Side-chain changes in a minibinder against a DUF6984 protein

How does a small helical protein grip a surface where greasy side chains lie next to acidic ones? Covering nonpolar groups generally pays, but covering a carboxylate strips away its water and costs energy unless a polar partner steps in. The strands and loops of this site on the DUF6984 domain-containing protein from Acinetobacter boissieri pose both problems at once.

The target sequence, which may be one domain of the protein: MELLISDELLVNSMRKLTQSEIYIIDKLVNDSNLVIKLYTSLNNYFCEDSLDGGMGSIKILTNDYNTIVEPILKTVDVQLIYQDLDKSTVSITLLLDQDNNLKELDCFKMDFSPLCEPLNKNNPLSLVKLS

The starting binder, 82 residues long: DKEVLDLIDELKKEIFGEGGYKDAKSYYKIVIEFGKKHPEFFPEEYLENYEKAAEKLKKYTAYKKALRALDAIRINAIKKSQ

Predicted starting complex, target first:
């Protein structure tokens, strides 16, 4: 297998969303003012882990074949934040394509370190509006 | 404090509103320079990690993480104003 142009795609590690990822995405979808399109139940989506330094970001796979040119994605108008075990703040942002289909869950840890533990729906999540 | 939040939002628009991806050093230099001027909103201990990220991330990933860094600075500014 050759990853020609994108270390950000884990081509051979395709998987279903975890229950925590489903919970988090569902919360962002329902709390957003945007009408977000789901082509099926979140239980049926597949994803790949992103190469983002171990922060838990994922690329959400769709039935569409995308070009190798990175698309411009738009950010959902809310995000979730929580504290990792080392007390660093993690933000979780949902990215959509121009037609409001799910494309990425973008997880960012403020100190640029990897997550101490995987995303967990049981962490106290706070909702923040993006302006 | 509102003026600081407006400045953060304006910096995001000026830096990232034109489309096209710049290299990671361009994005993180601006975030780092803002953080040095406003340590109350940007913990100085993060600067080394941001400099390391500027050396290794691809433009698309660097662009996304720079946006998230500015979001995080804004969130911290809101919390401190409360």
């Amino acid at each position: 297998m050759e990853l020609l142009i994108s270390d950000e795609l884990l081509v051979n590690s395709m998987r279903k969303l975890t229950q925590s990822e489903i919970y988090i995405i569902d919360k962002l979808v329902n709390d957003s003012n945007l009408v977000i399109k789901l082509y099926t139940s979140l239980n049926n989506y597949f994803c790949e882990d992103s190469l983002d330094g171990g922060m838990g970001s994922i690329k959400i796979l769709t039935n569409d074949y995308n070009t190798i040119v990175e698309p411009i994605l738009k950010t959902v108008d809310v995000q979730l934040i929580y504290q990792d075990l080392d007390k660093s703040t993690v933000s979780i942002t949902l990215l959509l394509d121009q037609d409001n289909n799910l494309k990425e869950l973008d997880c960012f840890k403020m100190d640029f370190s990897p997550l101490c533990e995987p995303l967990n729906k049981n962490n106290p999540l706070s909702l923040v509006k993006l302006s | 404090d509102k003026e600081v939040l407006d400045l953060i939002d304006e910096l995001k628009k000026e830096i990232f509103g034109e489309g096209g991806y710049k290299d990671a050093k361009s994005y993180y230099k601006i975030v780092i320079e803002f953080g040095k001027k406003h340590p109350e909103f940007f913990p100085e201990e993060y600067l080394e990690n941001y400099e390391k990220a500027a050396e290794k991330l691809k433009k698309y990933t660097a662009y996304k993480k720079a946006l998230r860094a500015l979001d995080a600075i804004r969130i911290n500014a809101i919390k401190k104003s409360q």

Every structure here is predicted, and each effect reflects a computed assessment of the interface rather than a measurement.

At the start, binder helix 4 lies across the target's strands, while helix 3 meets the target loop containing M110, D111 and F112. Each trial alters the parent, meaning the best design so far, and is compared with it. All changes are in the binder, and target residues are identified as such.

1. What happens with R68Q, given that R68 in helix 4 packs against target T93, D106 and F108 and forms a salt bridge with D106? Predicted affinity falls sharply. The variant cannot be placed on the target with confidence, so its contacts are unknown. Glutamine is shorter and neutral, and probably replaces neither the charge pairing nor the packing of arginine.

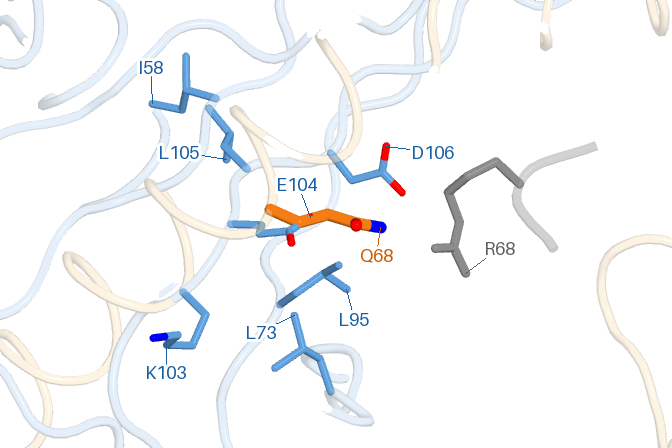
R68Q laid onto the parent's pose near target L95, E104 and D106, with the old side chain gray, the new one orange and target residues blue. In every panel, a dashed line is a polar contact in that particular model; a bond that most other predictions lack is treated as absent in the text.

2. Loop residue D23 has no lasting target contact, while Y46 in helix 3 rests on target M110 and D111. How does D23S/Y46L fare? The pair is computed to be strongly unfavorable, and no reliable binding arrangement emerges. Leucine may cover the target loop less well than an aromatic ring, though the serine could also contribute.

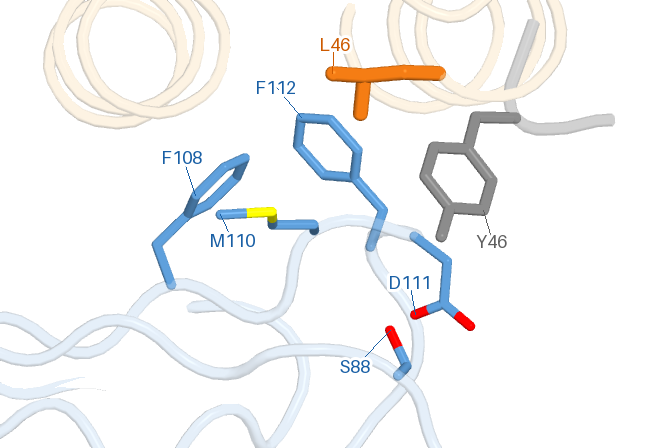
Y46L beside target M110, D111 and F112.

3. Does K79F matter, at a helix 4 position where lysine makes no consistent contact with the target? It is predicted to weaken binding. The complex becomes uncertain, and no lost contact explains the result.

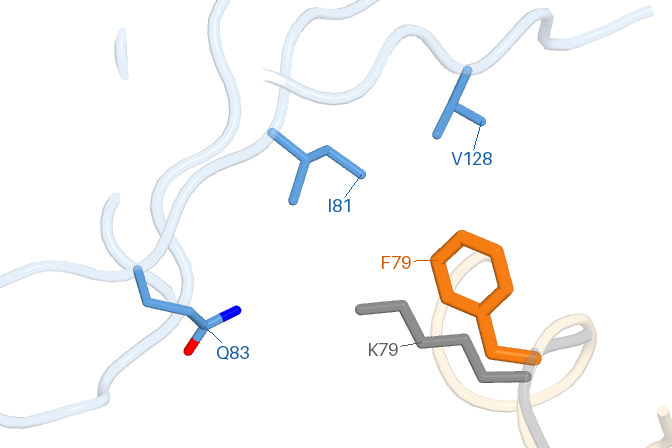
K79F with target I81, Q83 and V128.

4. Loop residue K58 only grazes target E8, and T61 in helix 4 has no regular partner on the target. What follows from K58A/T61L? Predicted affinity decreases greatly, leaving no trustworthy model of the complex. Such sparse contacts do not account for the loss, though an effect on the binder's shape where the loop enters helix 4 is possible.

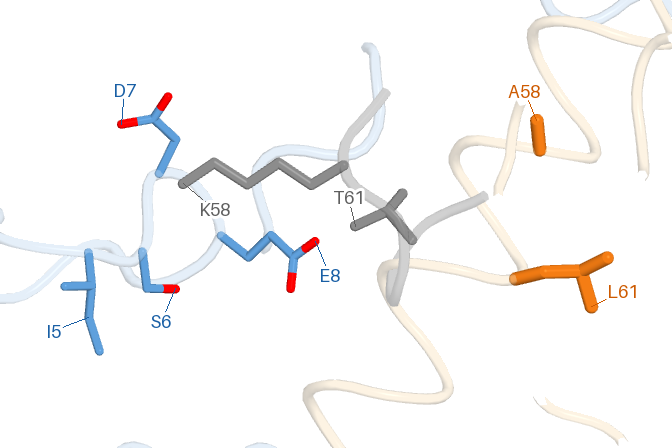
K58A/T61L superimposed on the parent's pose, with target I5, S6, D7 and E8.

5. K58R/D71Y keeps a positive charge near target E8 and puts a ring in place of D71, a helix 4 residue that brushes target Q79 and L130. Which way does the prediction move? There is a large fall in predicted affinity, and the binder's placement is unresolved. Tyrosine might be too bulky here, but its effect cannot be separated from that of the arginine.

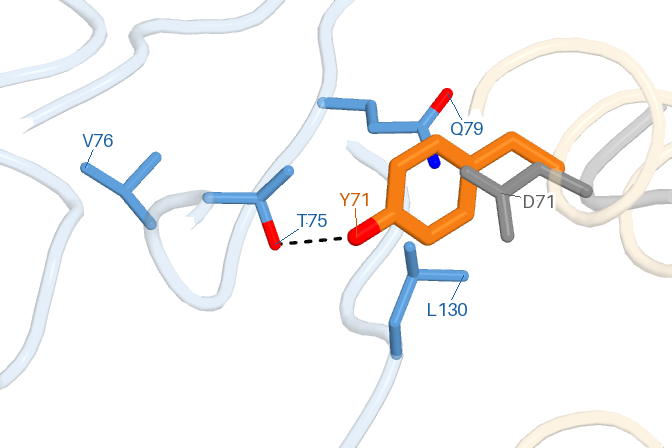
D71Y near target T75, V76, Q79 and L130.

6. K64 in helix 4 forms a salt bridge with target E104, and D71 lies at the fringe of target Q79 and L130. What comes of neutralizing both with K64L/D71Q? The combination is computed to be unfavorable. No dependable pose shows the new contacts, but leucine cannot make the salt bridge, which may be part of the cost.

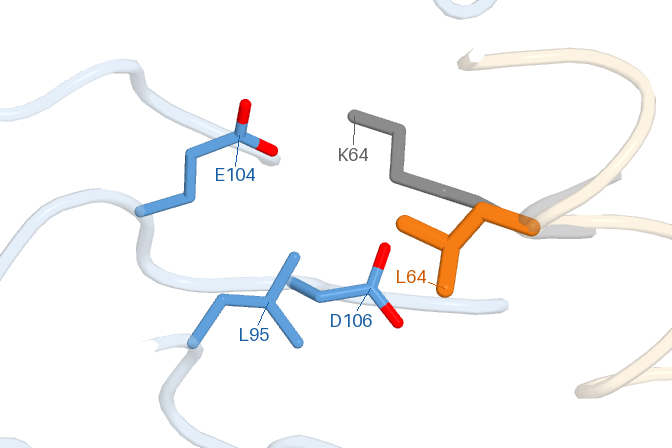
K64L with target L95, E104 and D106.

7. A69 in helix 4 sits against target F108, while K58 scarcely reaches target E8. How is K58R/A69I received? Predicted affinity decreases, and the variant finds no well-defined position. A branched side chain may crowd the phenylalanine where a methyl group fits, although K58R again accompanies the change and could share the blame.

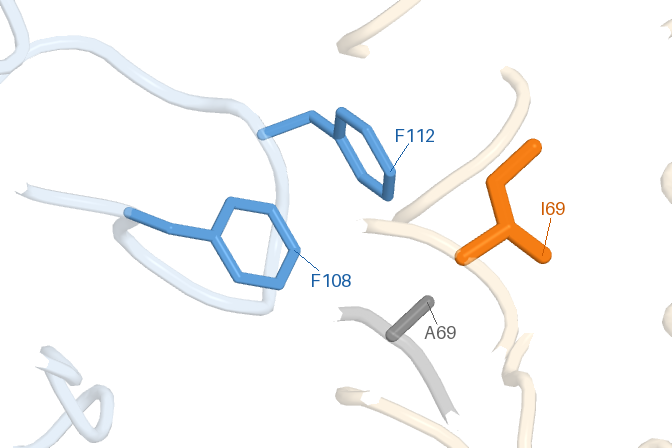
A69I alongside target F108 and F112.

8. What does K64I do by itself, replacing the lysine that pairs with target E104? This change is predicted to weaken binding. The bound geometry is uncertain, but the loss now belongs to position 64 alone. As with leucine in trial 6, a hydrocarbon side chain probably makes a poor partner for the carboxylate.

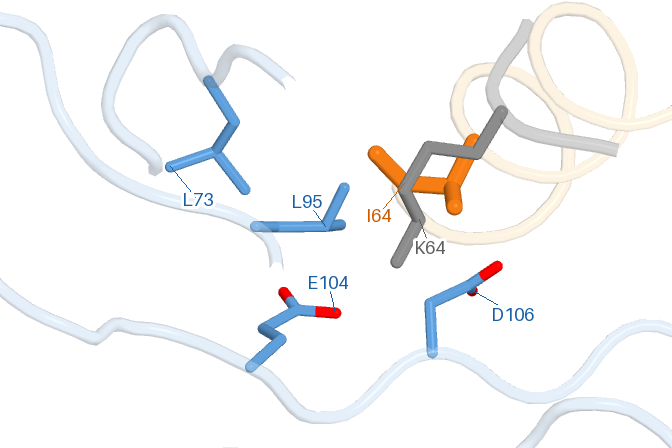
K64I among target L73, L95, E104 and D106.

9. N49 in helix 3 hydrogen bonds to the backbone of target D111. K65 in helix 4 forms salt bridges with target D52 and D106, hydrogen bonds to target S57 and the C107 backbone, and lies against target D52, F108 and F112. What is the effect of N49I/K65Q? Predicted affinity falls, with no convincing pose to inspect. Removing the charge between two aspartates is a plausible cause, though this trial does not isolate it.

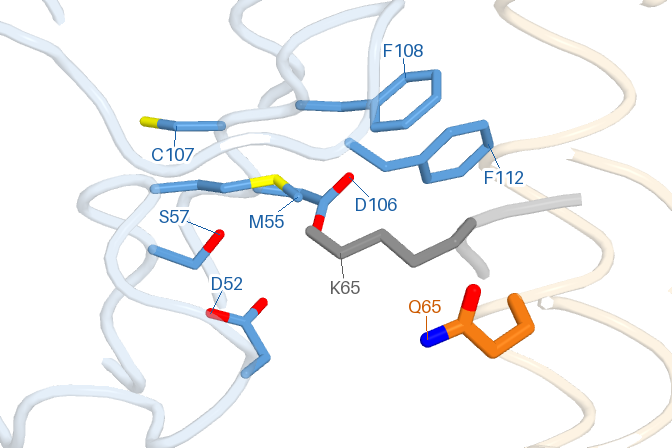
K65Q with target D52, S57, D106, C107, F108 and F112.

10. A72 in helix 4 touches target M110. What results when A72V adds two methyl groups? Predicted affinity rises sharply, and this variant replaces the starting design as the parent. V72 contacts target T89 and F108 as well as M110. Elsewhere, binder R68 gains a hydrogen bond to target S91, and binder D71 and R74 settle against target L130 and S131, respectively. Valine appears to fill a largely nonpolar space that alanine leaves open, perhaps seating the helix more snugly.

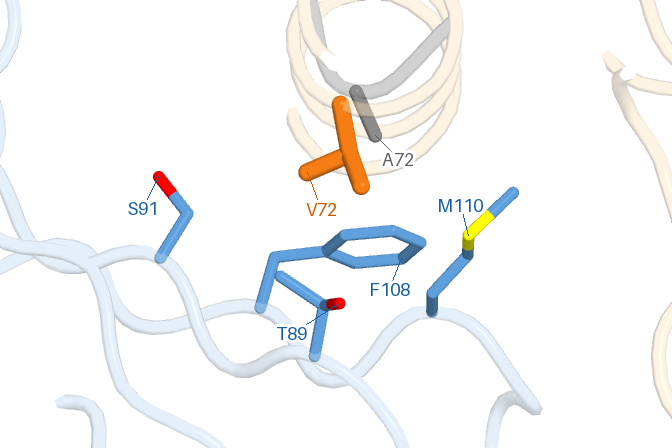
A72V with target T89, S91, F108 and M110.

11. In this parent, Y46 still covers target M110 and D111, and K65 adds target M55 to its network around target D52 and D106. How does the design respond to Y46G/K65Q? The changes are predicted to weaken binding severely, and the complex can no longer be modelled with confidence. Glycine removes the ring and tends to loosen helices, while glutamine removes the charge, so either could be responsible.

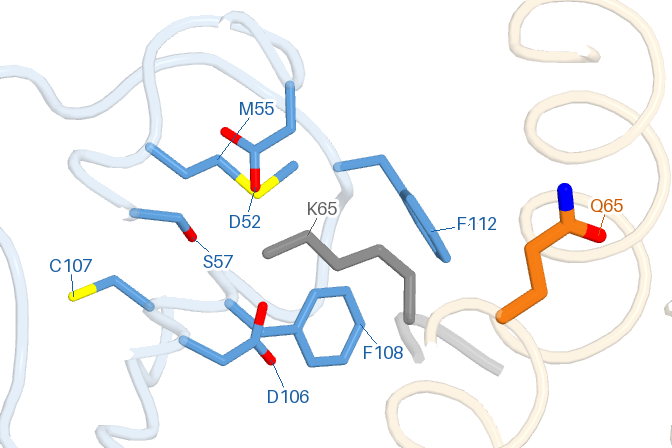
K65Q near target D52, M55, S57 and D106.

12. Y60 in helix 4 leans on target E70 and E104 and hydrogen bonds to the latter, while K65 bridges target D52 and D106. What if both become nonpolar, through Y60F/K65L? The result is computed to be highly unfavorable. Neither new residue holds a steady contact, and the binder shifts. Its Y28 and L57 leave target F112, and its Y50 loses a hydrogen bond to the target M110 backbone. Binder F16, N49 and K64 pick up target T75, F112 and D106, respectively, without making up the loss. The removed polar groups probably help hold the binder in register, although their shares are unknown.

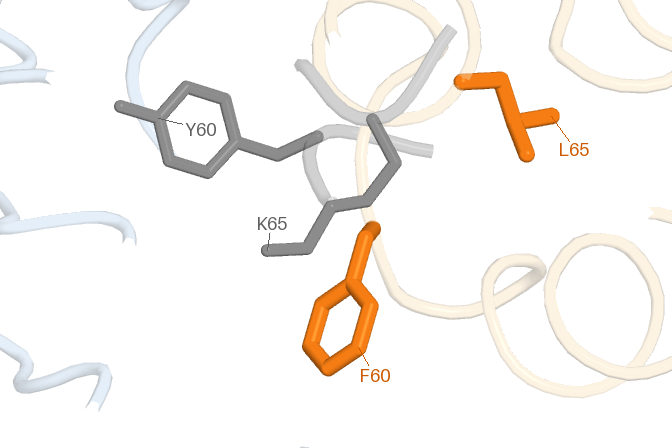
Y60F/K65L, with the parent laid onto the variant's pose and no target residues drawn.

13. R68 now hydrogen bonds to target Q79 and S91, besides pairing with target D106 and packing against it, T93 and F108. What does R68L bring? A steep decrease in predicted affinity follows. Leucine still touches target D106 and F108 but makes none of the polar bonds, and binder D71 and R74 lose their packing against target L130 and S131. Together with trial 1, this suggests that the position needs arginine's reach and charge.

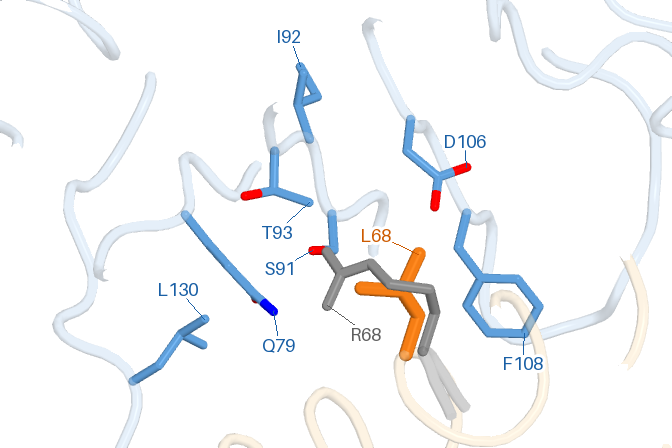
R68L with target Q79, S91, T93, D106 and F108.

14. Y50 in helix 3 hydrogen bonds to the backbone of target M110 and rests against target F112, while K64 pairs with target E104. Where does Y50R/K64G lead? Predicted affinity falls a long way, and the variant's position on the target is unclear. Losing an aromatic contact, losing a salt bridge and putting glycine in a helix may all contribute.

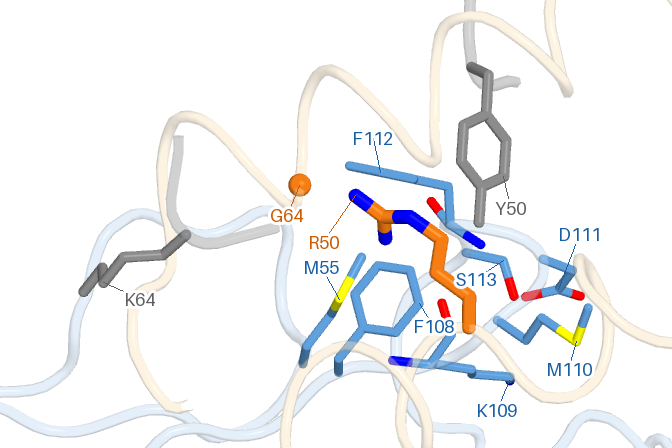
Y50R/K64G overlaid on the parent's pose, with target F108, M110, D111 and F112.

15. How does Y60I turn out, replacing the tyrosine that lies along target E70 and E104 and hydrogen bonds to E104? It is computed to be unfavorable. Isoleucine makes only glancing contact with target E70, and binder R68 loses its packing against target T93. The shorter side chain, lacking a hydroxyl, seems unable to span this acidic patch.

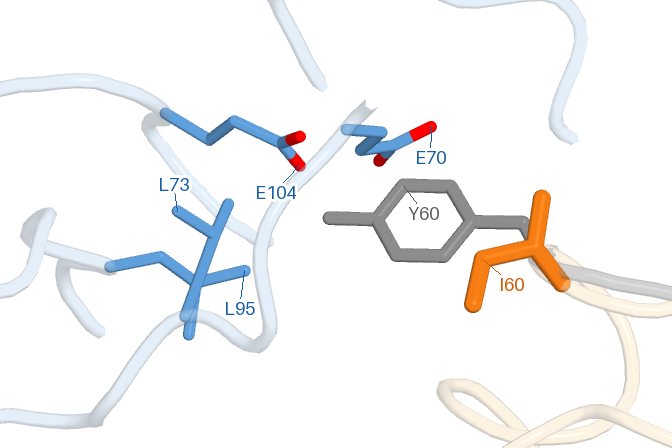
Y60I with target E70, L73, L95 and E104.

16. N49 hydrogen bonds to the backbone of target D111, whereas E51, also in helix 3, has no persistent target contact. What is the outcome of N49I/E51K? Predicted affinity increases, and both changes join A72V in the parent. I49 packs against target D111 and F112, while K51 remains without a steady partner. Binder F42 and I73 gain contact with target M110, and binder D9 hydrogen bonds to target S131. In exchange, binder R68 loses its bond to target S91 and binder I75 leaves target V128. Better nonpolar cover of the loop may outweigh the lost bonds, but the charge reversal could also help against an acidic target. The result points toward K65Q as the problem in trial 9, without proving it.

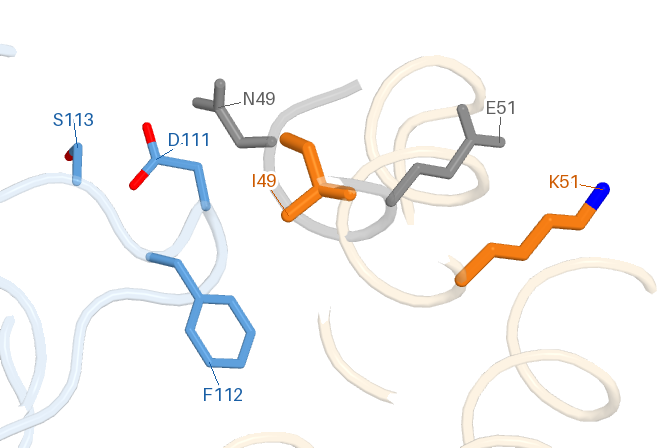
N49I/E51K beside target D111, F112 and S113.

17. R68 retains its salt bridge to target D106 and its packing with target T93, D106 and F108. What does R68Q do in this parent? It is predicted to weaken binding greatly, and no reliable pose remains. As in trial 1, glutamine apparently cannot stand in for arginine, even with the added packing elsewhere.

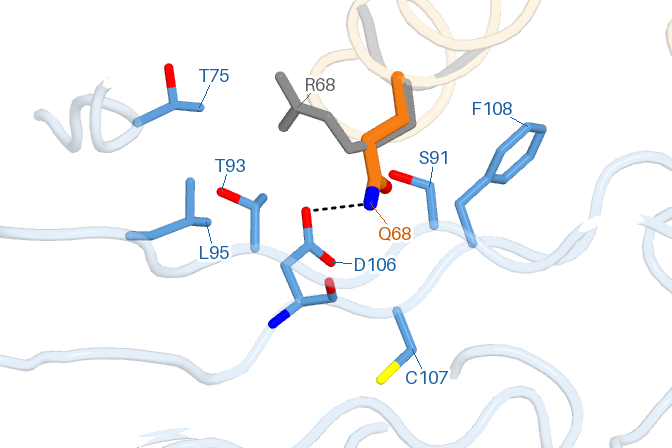
R68Q among target S91, T93, D106 and F108.

18. D71 rests against target L130. What happens when D71N swaps its carboxylate for an amide of nearly the same size? Predicted affinity decreases sharply, and the binder's placement becomes uncertain. The packing contact does not explain so large an effect. The negative charge may help position nearby binder R68 or R74, which would also fit the losses with tyrosine and glutamine in trials 5 and 6, but this is conjecture.

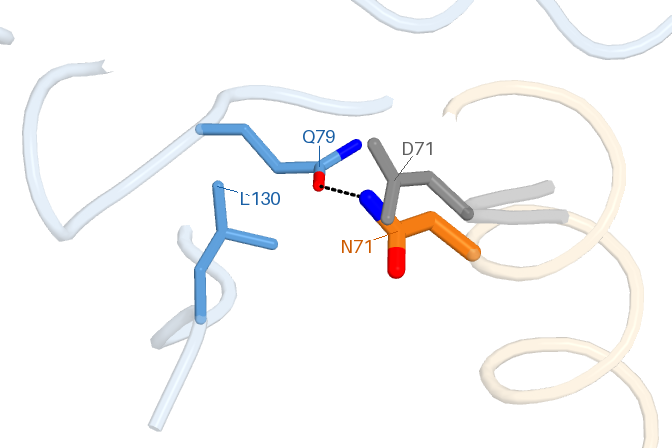
D71N with target Q79 and L130.

The best design overall carries N49I/E51K/A72V, with a confidently modelled interface and a predicted affinity far above that of the start. Its sequence: DKEVLDLIDELKKEIFGEGGYKDAKSYYKIVIEFGKKHPEFFPEEYLEIYKKAAEKLKKYTAYKKALRALDVIRINAIKKSQ

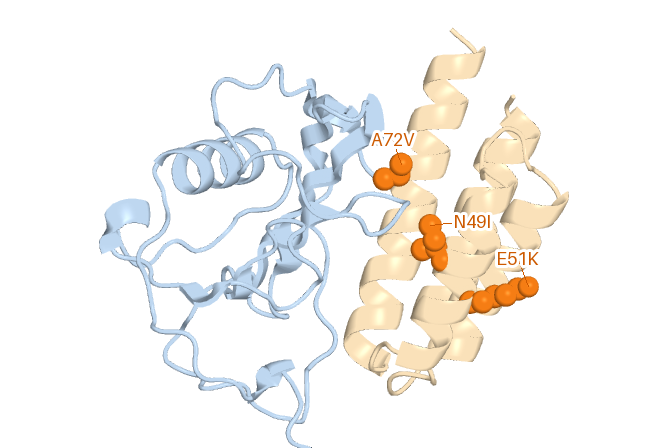
The whole final complex, with the target pale blue, the binder pale orange and the side chains changed by N49I/E51K/A72V as orange spheres.

The predictions favor a binder that meets this target's acids with long, complementary side chains from helix 4. Single changes support arginine at 68 for target D106, lysine at 64 for target E104, and tyrosine at 60 across target E70 and E104. Lysine at 65, between target D52 and D106, also appears important, although it is only ever changed with another residue. Aspartate is favored at 71 despite its modest contact.

Around target F108, M110 and F112, the predictions favor close nonpolar packing. Valine at binder position 72 gives the clearest gain, and isoleucine at 49 is favorable when paired with lysine at 51. Paired changes suggest, less firmly, keeping the tyrosines at 46 and 50 and the small alanine at 69. The changes to avoid are those that neutralize the charged positions or shorten the side chains reaching the target's acids. Adding a ring at the margin, as at binder position 79, is also disfavored: hydrophobic bulk seems to help where it fits against the target's nonpolar patch and leaves the salt bridges intact.